Our target was the purine operon repressor, PurR, from Clostridiaceae.

Target sequence: METGKFRRSQRIAAMTSLLGNNPGRLFSLTEFSQQLDTPKSVLSEDISIVKETMKVLAIGEVQSVAGAKGGIRFIPGMSLHRQKEFLEKLAEELRQHHRILPGSYLYYSDLISLPAYVQPMAEILASYMKQSKPQYVVTVETKGIPLAFAVARILDKPFVVARRESLMTEGPTVSVNYVSGSGNGMQRMVLPRRAIEPGSRVVMVDDFMRGGGTAKGMQDLMKEFEAEVTDIGVLMASKSPETKRGGRYTTLLILENAEEETGKVDLYPNPELFQE

Starting minibinder: SDEEERRAEFEAMMRFSLEALRAAFRGGRRPPPREDLDDLMDYAIAEYLRLVNREGLDPRDEAHAREIRRRLLKALIRLAKEKGYEVDESKLNQ

Predicted structure:
């Protein structure tokens, strides 16, 4: 149906762009009607086309929310099949034996810097975190920041980064000490006192988990804000120790073994991600 | 395409640098912590970009590729020593 200033194809392109570039954000039909100079009844037909297209491509869901404060939003998310395919390819890329560094450290930092890899990682993690309805995404500097920000973008929530040191310009701070899996001793997390509203639910995202010390540290820090860590998500977790400090978590990949001498890497997608 | 070639050149640099770090610390008393290994790799990436973009070395040219590898190795050894690590340079010249 062609009305007003824009043709149907132009209206669909515009709405698809706005929805896709602003995941999680609710757009009112009134907002679209005004921007596109098009009656809401006509836009409803256009939106049905966008909805079906996203469903067929299996790249996400366009949701309609009824009511006076309702609207349309796009929730990114690959099908379970595509998630498994992505994680299998990611594990294969990371199993390259030359990625094993001294101390059985499997190098992945180059990939976490690439949006093409980070976006799918974040989509999978966010799918496990959205049901708790968090108010913030939190992380610790530095290597997990790209993944955590990508998760925050998908959830459409504020992104908060704990530092190792206070900044003079931040005013009063809250801090905790924790022991990380790197084995060298005490590390510190610092946030401004007003960084997180009391009573909030937060989700934590990090790049790697070994024993869970960082996750436990974040939980302790959130208690100082009267906040709760509802979900913890990481790109990769070592299988040992099996019981992690910080409790339950979601990992995309499990690193069971990385042998420097043989070059053997035992890394695989977390099988629990594909259970219904 | 030019994009595929640039990606392949970067991946080859990544492979070389990772292998150099593994060789440099093989059989050492203590492996460096992950943070130090990440710093060394970040430095290698920065040095590679400087050689290609600022000095104009072409990694597709074999003589330039050898020079890039030589300079990356030297930079990695220098930074490792600055961090306090002993590096067996004889394992790296093979």
């Amino acid at each position: 149906m062609e009305t007003g200033k824009f043709r149907r194809s132009q209206r669909i392109a515009a709405m698809t762009s706005l929805l896709g570039n602003n995941p999680g954000r609710l757009f009112s039909l009134t907002e679209f009607s005004q921007q596109l100079d098009t009656p809401k009844s006509v836009l409803s037909e256009d939106i049905s086309i966008v909805k079906e297209t996203m469903k067929v491509l299996a790249i996400g869901e366009v949701q309609s929310v009824a009511g006076a404060k309702g609207g349309i939003r796009f929730i990114p998310g690959m099908s379970l099949h595509r998630q498994k395919e992505f994680l299998e390819k990611l594990a294969e890329e990371l199993r390259q034996h030359h990625r094993i560094l001294p101390g059985s450290y499997l190098y992945y930092s180059d990939l976490i810097s690439l949006p093409a890899y980070v976006q799918p990682m974040a989509e999978i993690l966010a799918s496990y975190m959205k049901q708790s309805k968090p108010q913030y995404v939190v992380t610790v500097e530095t290597k997990g920041i790209p993944l955590a920000f990508a998760v925050a973008r998908i959830l459409d929530k504020p992104f908060v980064v704990a530092r190792r040191e206070s900044l003079m310009t931040e005013g009063p701070t809250v801090s905790v000490n924790y022991v990380s899996g790197s084995g060298n001793g005490m590390q510190r997390m610092v946030l401004p006192r007003r960084a997180i509203e009391p009573g909030s639910r937060v989700v934590m995202v990090d790049d790697f988990m070994r024993g869970g010390g960082t996750a436990k540290g974040m939980q302790d820090l959130m208690k100082e804000f009267e906040a709760e860590v509802t979900d913890i998500g990481v790109l990769m977790a070592s299988k040992s120790p099996e019981t992690k400090r910080g409790g339950r978590y979601t990992t995309l990949l499990i690193l069971e073994n990385a042998e420097e001498e043989t070059g053997k890497v035992d890394l695989y997608p977390n099988p629990e991600l594909f259970q219904e | 395409s030019d994009e595929e070639e640039r990606r392949a050149e970067f991946e080859a640099m990544m492979r070389f640098s990772l292998e150099a770090l593994r060789a440099a610390f093989r059989g050492g008393r203590r492996p460096p912590p992950r943070e130090d290994l990440d710093d060394l790799m970040d430095y290698a990436i920065a040095e590679y970009l400087r050689l290609v973009n600022r000095e104009g070395l072409d990694p597709r040219d074999e003589a330039h590729a050898r020079e890039i590898r030589r300079r990356l190795l030297k930079a990695l050894i220098r930074l490792a020593k600055e961090k306090g690590y002993e590096v067996d340079e004889s394992k790296l010249n093979q």

Nothing here was measured: every structure and every outcome is a computed prediction.

We began with p.Phe10Lys + p.Phe25Tyr + p.Arg69Lys, and predicted affinity increased over that of the starting design, our initial baseline. Phe10, in the binder's first helix, had no lasting partner, whereas lysine formed salt bridges with the target's Glu93 and Asp110, despite the positive Arg99 beside them. Further along that helix, Tyr25 only grazed target Pro102, where phenylalanine had packed, and position 69 in the third helix stayed out of the interface. The new charge pairs were the likeliest explanation, although lysine was not tested alone. All three replacements entered the baseline.

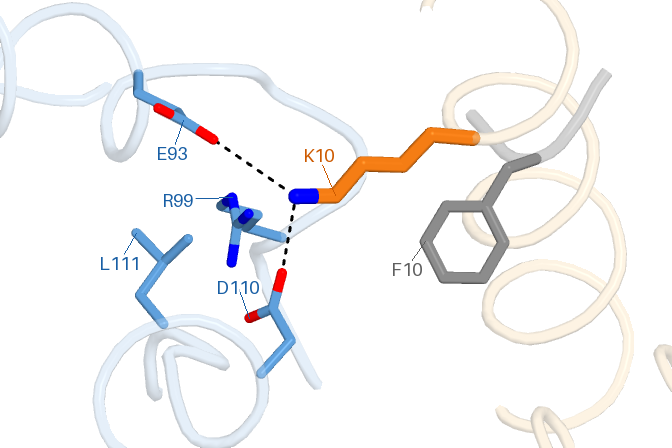
Here is p.Phe10Lys, with the old binder overlaid on the new pose, the old side chain gray, the new one orange, and target Glu93, Arg99 and Asp110 blue. Dashes in these pictures mark polar contacts in a single prediction; only those that persist from model to model count as bonds in the text.

With p.Met14Arg + p.Pro33Gly + p.Met41Phe, predicted affinity decreased sharply. In the baseline, the binder's Met14 lay against target His98, Arg99 and Tyr107, its loop residue Pro33 against target Asn184, and its second-helix Met41 against target Leu101 and Tyr107. The variant could not be placed reliably, so we had no new contacts to examine. Added charge, a looser loop or a bulky ring might each have contributed.

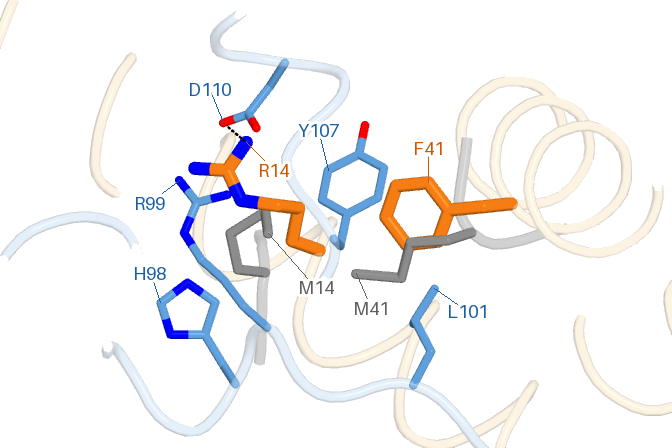
The replacements p.Met14Arg + p.Met41Phe appear with target His98, Arg99, Leu101 and Tyr107.

The variant p.Met14Gln + p.Arg22Met + p.Pro31Val was far inferior by the score, and its binding position was uncertain. Consider Arg22, in the binder's first helix: it had formed a hydrogen bond to the backbone of target Ile100, and a methionine side chain has no donor to offer. That was one plausible cost, but the packing of binder Met14, and of binder Pro31 against target Pro102, may also have suffered.

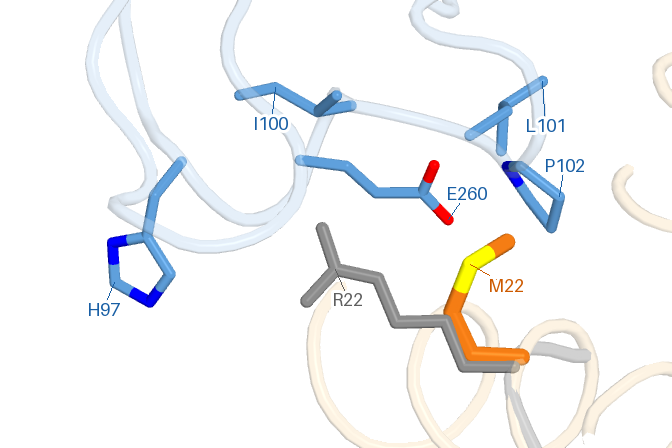
Overlaid on the earlier pose, p.Arg22Met is shown near target Ile100, Pro102 and Glu260.

Next came p.Glu9Ala + p.Leu18Val + p.Gly27Ala, which proved superior by the score. All three sat in the first helix. The smaller Val18 kept leucine's contact with target His98 but no longer reached Leu101, and neither alanine engaged the target. Elsewhere, binder Glu11 picked up target His98, and binder Arg22 settled against target Pro102 and Glu260, while binder Pro31 lost its packing. Alanine in place of glycine may have steadied the helix, or valine may have let it sit differently. This became the baseline.

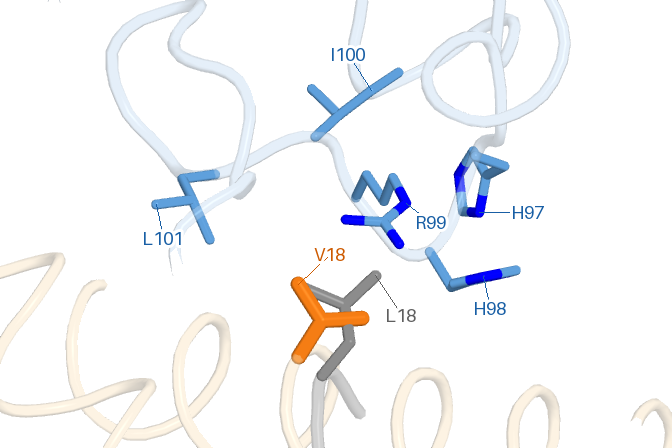
The site of p.Leu18Val is shown with the target stretch from His97 to Leu101.

For p.Pro32His + p.Arg34Ile, the result was a large decrease in predicted affinity, with no trustworthy model of the complex. The binder's loop residue Pro32 had merely brushed target Asn184. Its second-helix Arg34 had done much more on the target, packing against Tyr105 and Phe208, hydrogen bonding to Tyr108 and forming a salt bridge with Asp207. Isoleucine can supply neither polar interaction, which made it the stronger suspect.

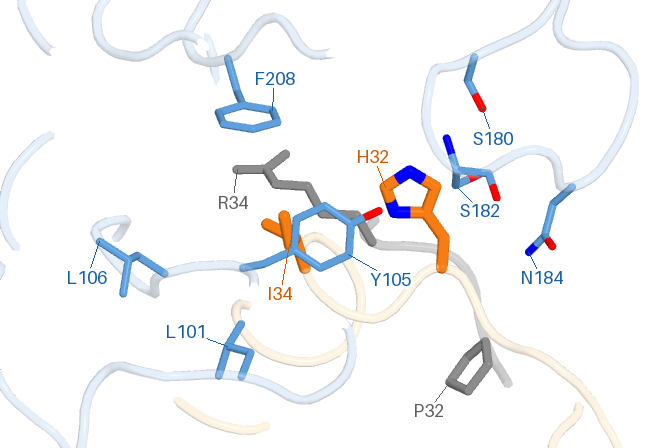
Here p.Pro32His + p.Arg34Ile is superimposed on the earlier pose, beside target Tyr105, Asn184 and Phe208.

Then p.Lys10Asp + p.Met14Asp + p.Asp42Gln came out far inferior by the score. No dependable pose emerged, so we could reason only from the baseline. Aspartate at binder position 10 would have faced the acidic Glu93 and Asp110 of the target, and at 14 it offered little surface for packing. Asp42, in the binder's second helix, had hydrogen bonded to target Tyr107 and paired with target Lys143, a salt bridge that neutral glutamine cannot make.

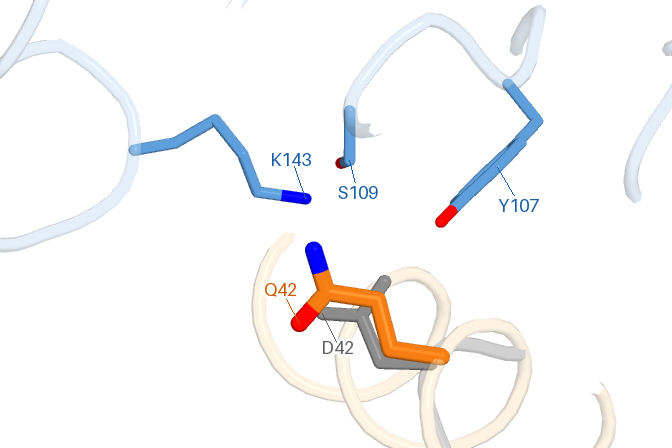
Target Tyr107, Ser109 and Lys143 are drawn around p.Asp42Gln.

Predicted affinity decreased with p.Glu11Met + p.Arg22Asn. Binder Glu11 had rested against target His98, whereas methionine only skimmed target Gln96. Asparagine at 22 preserved the hydrogen bond to the target's Ile100 backbone and the contact with Pro102, but, being shorter and uncharged, lost the packing and salt bridge with Glu260. Binder Pro31 regained target Pro102, which apparently did not make up for the losses.

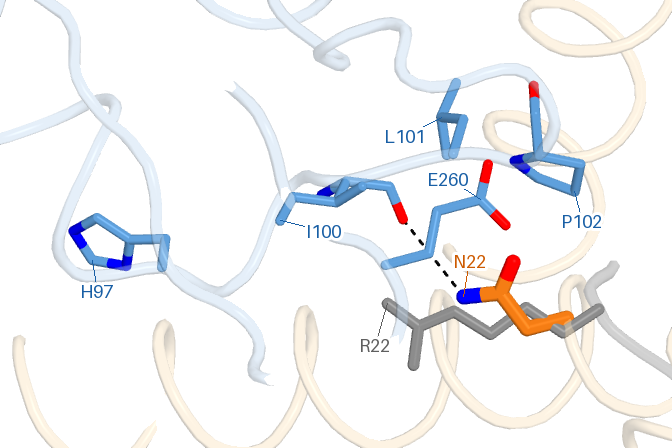
This view shows p.Arg22Asn with target Ile100, Pro102 and Glu260.

The combination p.Lys10Leu + p.Met14Arg + p.Arg34Gln was greatly inferior by the score and yielded no credible bound arrangement. It removed the binder charges that had paired with target Glu93 and Asp110 at one site and with Asp207 at another. Losing those salt bridges could have been enough, so we learned little about the arginine that displaced Met14 from its packing site.

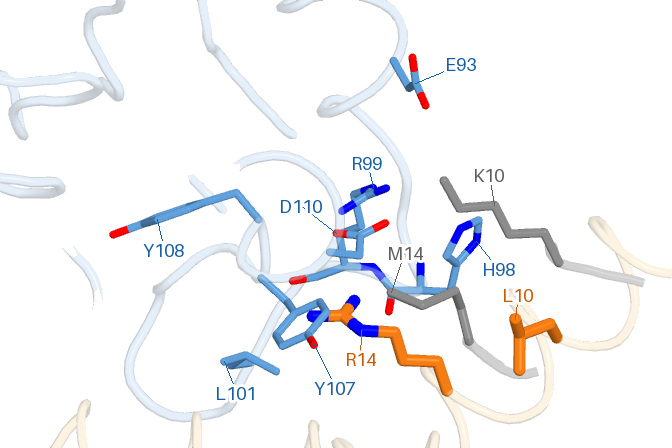
Laid over the earlier pose, p.Lys10Leu + p.Met14Arg appears with target Glu93, His98, Arg99, Tyr107 and Asp110.

Under p.Arg22Phe + p.Pro33Ser + p.Arg34Gln, predicted affinity decreased steeply, and the binder's placement was unresolved. Its Pro33 had made only glancing contact with target Ser182 and Asn184. The two arginines probably mattered more: phenylalanine could not reproduce the polar interactions with target Ile100 and Glu260, and glutamine had no charge for target Asp207.

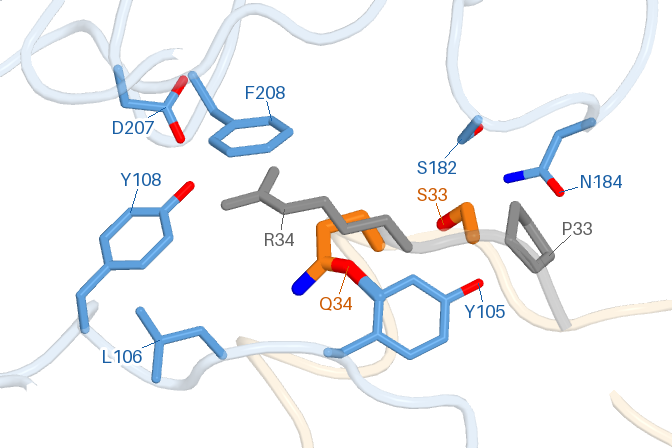
The pair p.Pro33Ser + p.Arg34Gln is shown among target Tyr105, Tyr108, Asn184, Asp207 and Phe208.

That brought us to p.Arg26Ser + p.Gly28Val + p.Asp38Glu, for which predicted affinity increased. Binder positions 26 and 28, near the end of the first helix and in the following loop, had no persistent target contact before or after. In the second helix, Glu38 leaned on target Lys143 as aspartate had, but also approached the like charge of target Asp207. Binder Arg22, meanwhile, lost its hold on target Glu260. The contacts did not explain this gain. All three replacements were carried forward.

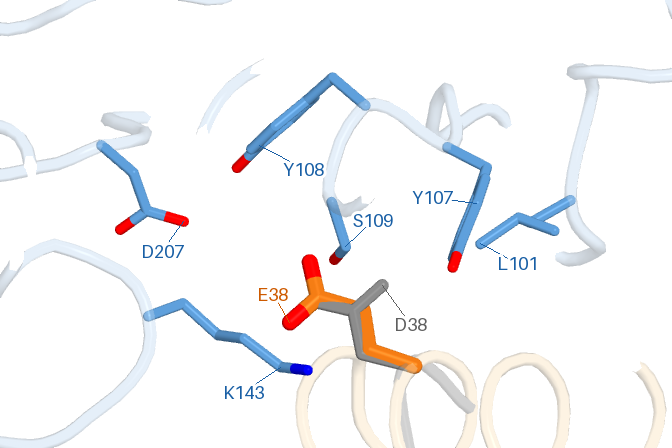
Here p.Asp38Glu is seen with target Tyr107, Lys143 and Asp207.

Against that baseline, p.Met14Ser + p.Arg34Phe + p.Asp42Tyr was much inferior by the score, and no reliable complex was predicted. Serine was probably too small to cover target His98 and Tyr107 as methionine had. The aromatic rings at binder positions 34 and 42 offered packing surface, but could not replace the salt bridges to target Asp207 and Lys143.

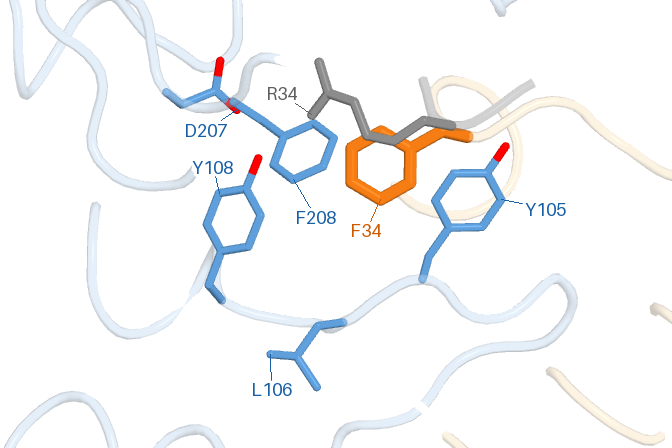
Target Tyr105, Tyr108, Asp207 and Phe208 accompany p.Arg34Phe.

The variant p.Met14Arg + p.Glu38Ser was superior by the score. On the target, the new arginine gave up methionine's contact with Tyr107, but hydrogen bonded to the backbone of His97 and packed against His98 and Arg99, despite the latter's positive charge. Binder Ser38 touched the target only lightly, and may have relieved repulsion from target Asp207. Binder Arg15 and Asp42 gained packing against target His98 and Tyr107 respectively, while binder Lys10 lost its bridge to target Asp110. Both replacements joined the baseline. Recall that Arg14 had appeared in two far inferior variants: its companions, or the earlier backgrounds, were probably responsible there.

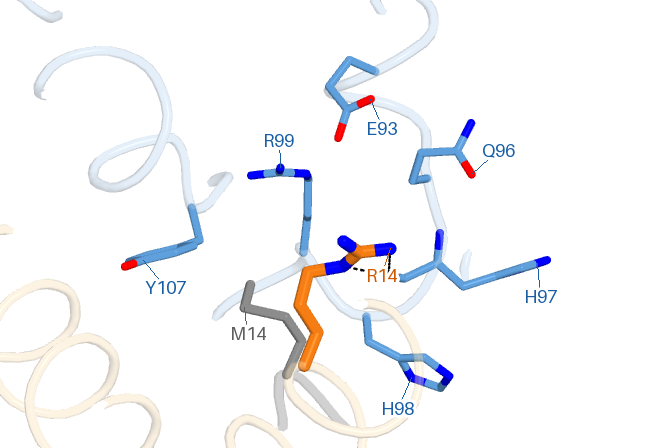
The replacement p.Met14Arg is drawn beside target His97, His98, Arg99 and Tyr107.

A large decrease in predicted affinity followed p.Arg15Asp + p.Arg34Gln. Notice how much the binder's Gln34 kept: packing against target Tyr105 and Phe208, and the hydrogen bond to Tyr108. Only the salt bridge with target Asp207 disappeared there, suggesting that charge mattered. But the first helix changed too. Asp15 hydrogen bonded to target His98 where arginine had packed, and binder Val18 lost that histidine. Binder Arg14 exchanged its contacts with target His97 and Arg99 for a salt bridge with Asp110. Either replacement could therefore have contributed.

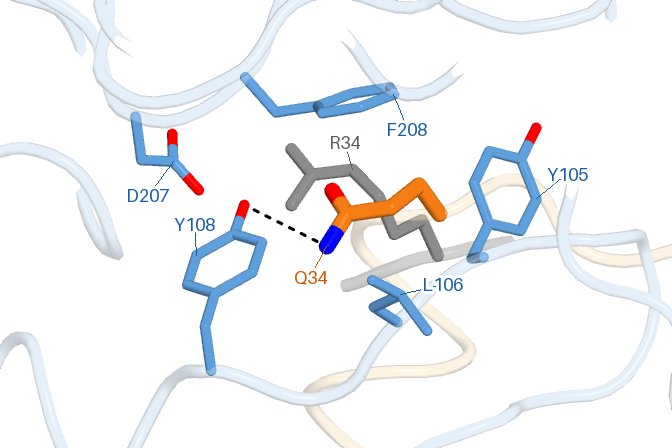
This close-up places p.Arg34Gln among target Tyr105, Tyr108, Asp207 and Phe208.

With p.Arg15Glu + p.Arg34Thr + p.Leu37Val, the design was inferior by the score. Binder Glu15 still lay against target His98, but the short Thr34 retained only target Tyr105, losing Tyr108, Asp207 and Phe208. Nearby in the second helix, Val37 contacted target Leu101 instead of Pro102, and binder Asp42 lost its packing against target Tyr107. The lost arginine again seemed a likely cause, although the contacts did not explain why this setback was smaller than the preceding one.

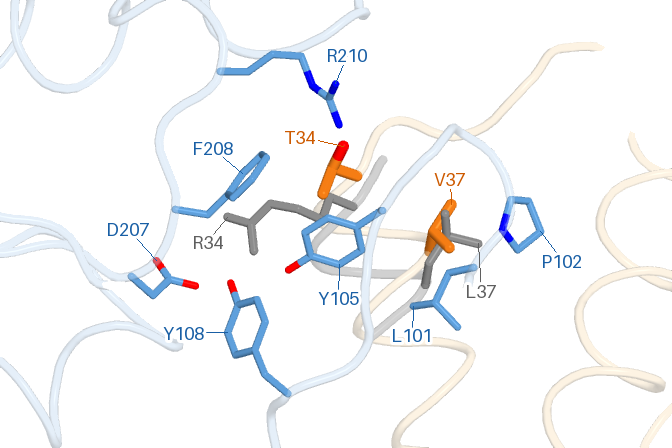
Here p.Arg34Thr + p.Leu37Val appears with target Leu101, Pro102, Tyr105, Asp207 and Phe208.

Predicted affinity decreased greatly for p.Arg34Ile + p.Asp42Leu, which left no convincing docked structure. In the baseline, binder Asp42 had hydrogen bonded to target Tyr107 and Ser109 as well as pairing with Lys143. Leucine is similar in shape but can do none of that. Together with isoleucine at 34, it presumably stripped the second helix of its main polar anchors.

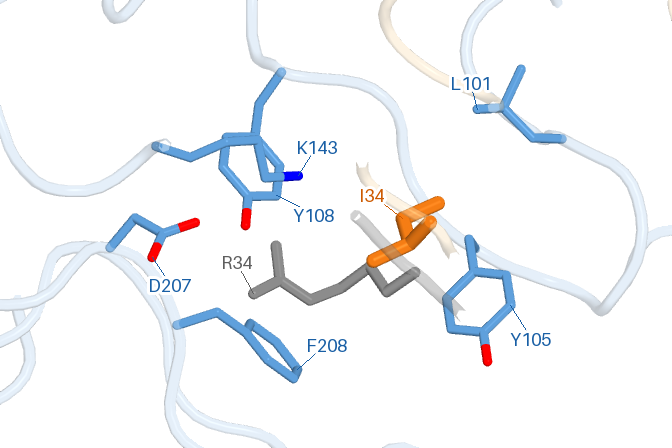
The site of p.Arg34Ile is shown with target Tyr105, Tyr108, Asp207 and Phe208.

The variant p.Glu11Ser + p.Arg14Phe + p.Asp42Val was far inferior by the score. Binder Ser11 scarcely reached target His97, where glutamate had packed against both His97 and His98. Binder Phe14 lay against target His97, Arg99 and Tyr107 but lacked the backbone hydrogen bond, and binder Val42 kept only the packing against Tyr107. The bond from binder Arg22 to target Ile100 also vanished. Although binder Lys10 regained a salt bridge with target Glu93, that and the hydrophobic contact apparently could not offset the polar losses.

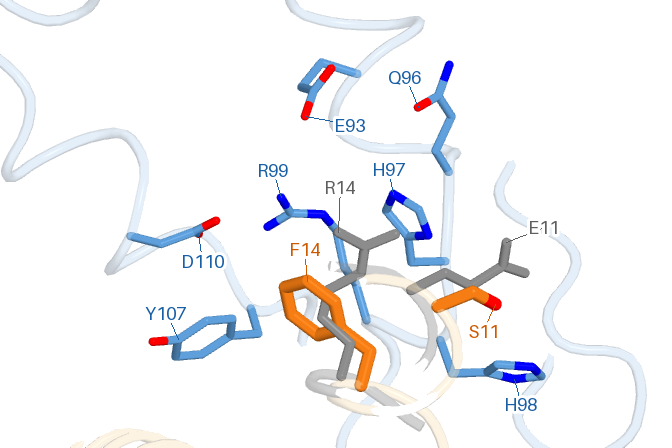
Target His97, His98, Arg99 and Tyr107 are shown around p.Glu11Ser + p.Arg14Phe.

So the best design was the baseline established by p.Met14Arg + p.Glu38Ser: SDEEERRAAKEAMRRFSVEALRAAYSAVRRPPPREDLSDLMDYAIAEYLRLVNREGLDPRDEAHAREIKRRLLKALIRLAKEKGYEVDESKLNQ

Relative to the start, it carried p.Glu9Ala + p.Phe10Lys + p.Met14Arg + p.Leu18Val + p.Phe25Tyr + p.Arg26Ser + p.Gly27Ala + p.Gly28Val + p.Asp38Ser + p.Arg69Lys. It was far superior to that design by the score, and its interface was predicted with confidence.

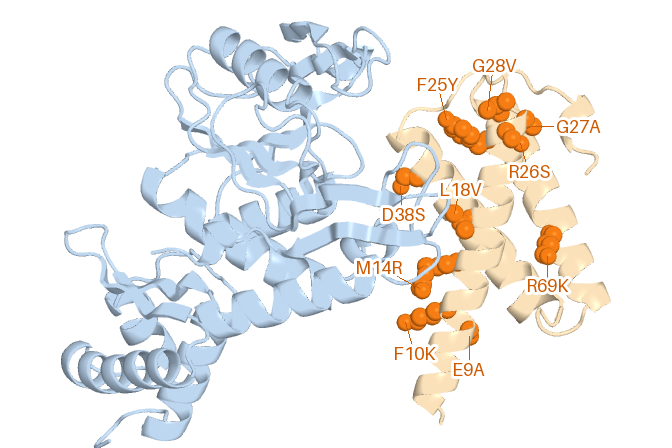
The whole final complex shows the target in pale blue, the binder in pale orange, and side chains that differ from the start as orange spheres.

What, then, did PurR want from a binder? On the second helix, the predictions favored arginine at 34, long enough to pack against target Tyr105 and Phe208 while bonding to Tyr108 and Asp207, and aspartate at 42, facing target Tyr107, Ser109 and Lys143. On the first helix, they favored long hydrogen bond donors, the arginines at 14 and 22, reaching the target backbone at His97 and Ile100, with Arg14 accompanied by a small neutral residue at 38. Around these, binder Leu21, Tyr25, Leu37, Met41 and Ile45 gave hydrophobic cover to target Leu101, Pro102 and Tyr107, while binder Glu11, Arg15 and Val18 rested against target His98.

The predictions disfavored every variant that replaced binder Arg22, Arg34 or Asp42, and those that put an acid at 15 or removed Glu11, although none of these changes was tested alone. Above all, they argued against trading the charged anchors for neutral or hydrophobic side chains, even where the packing survived.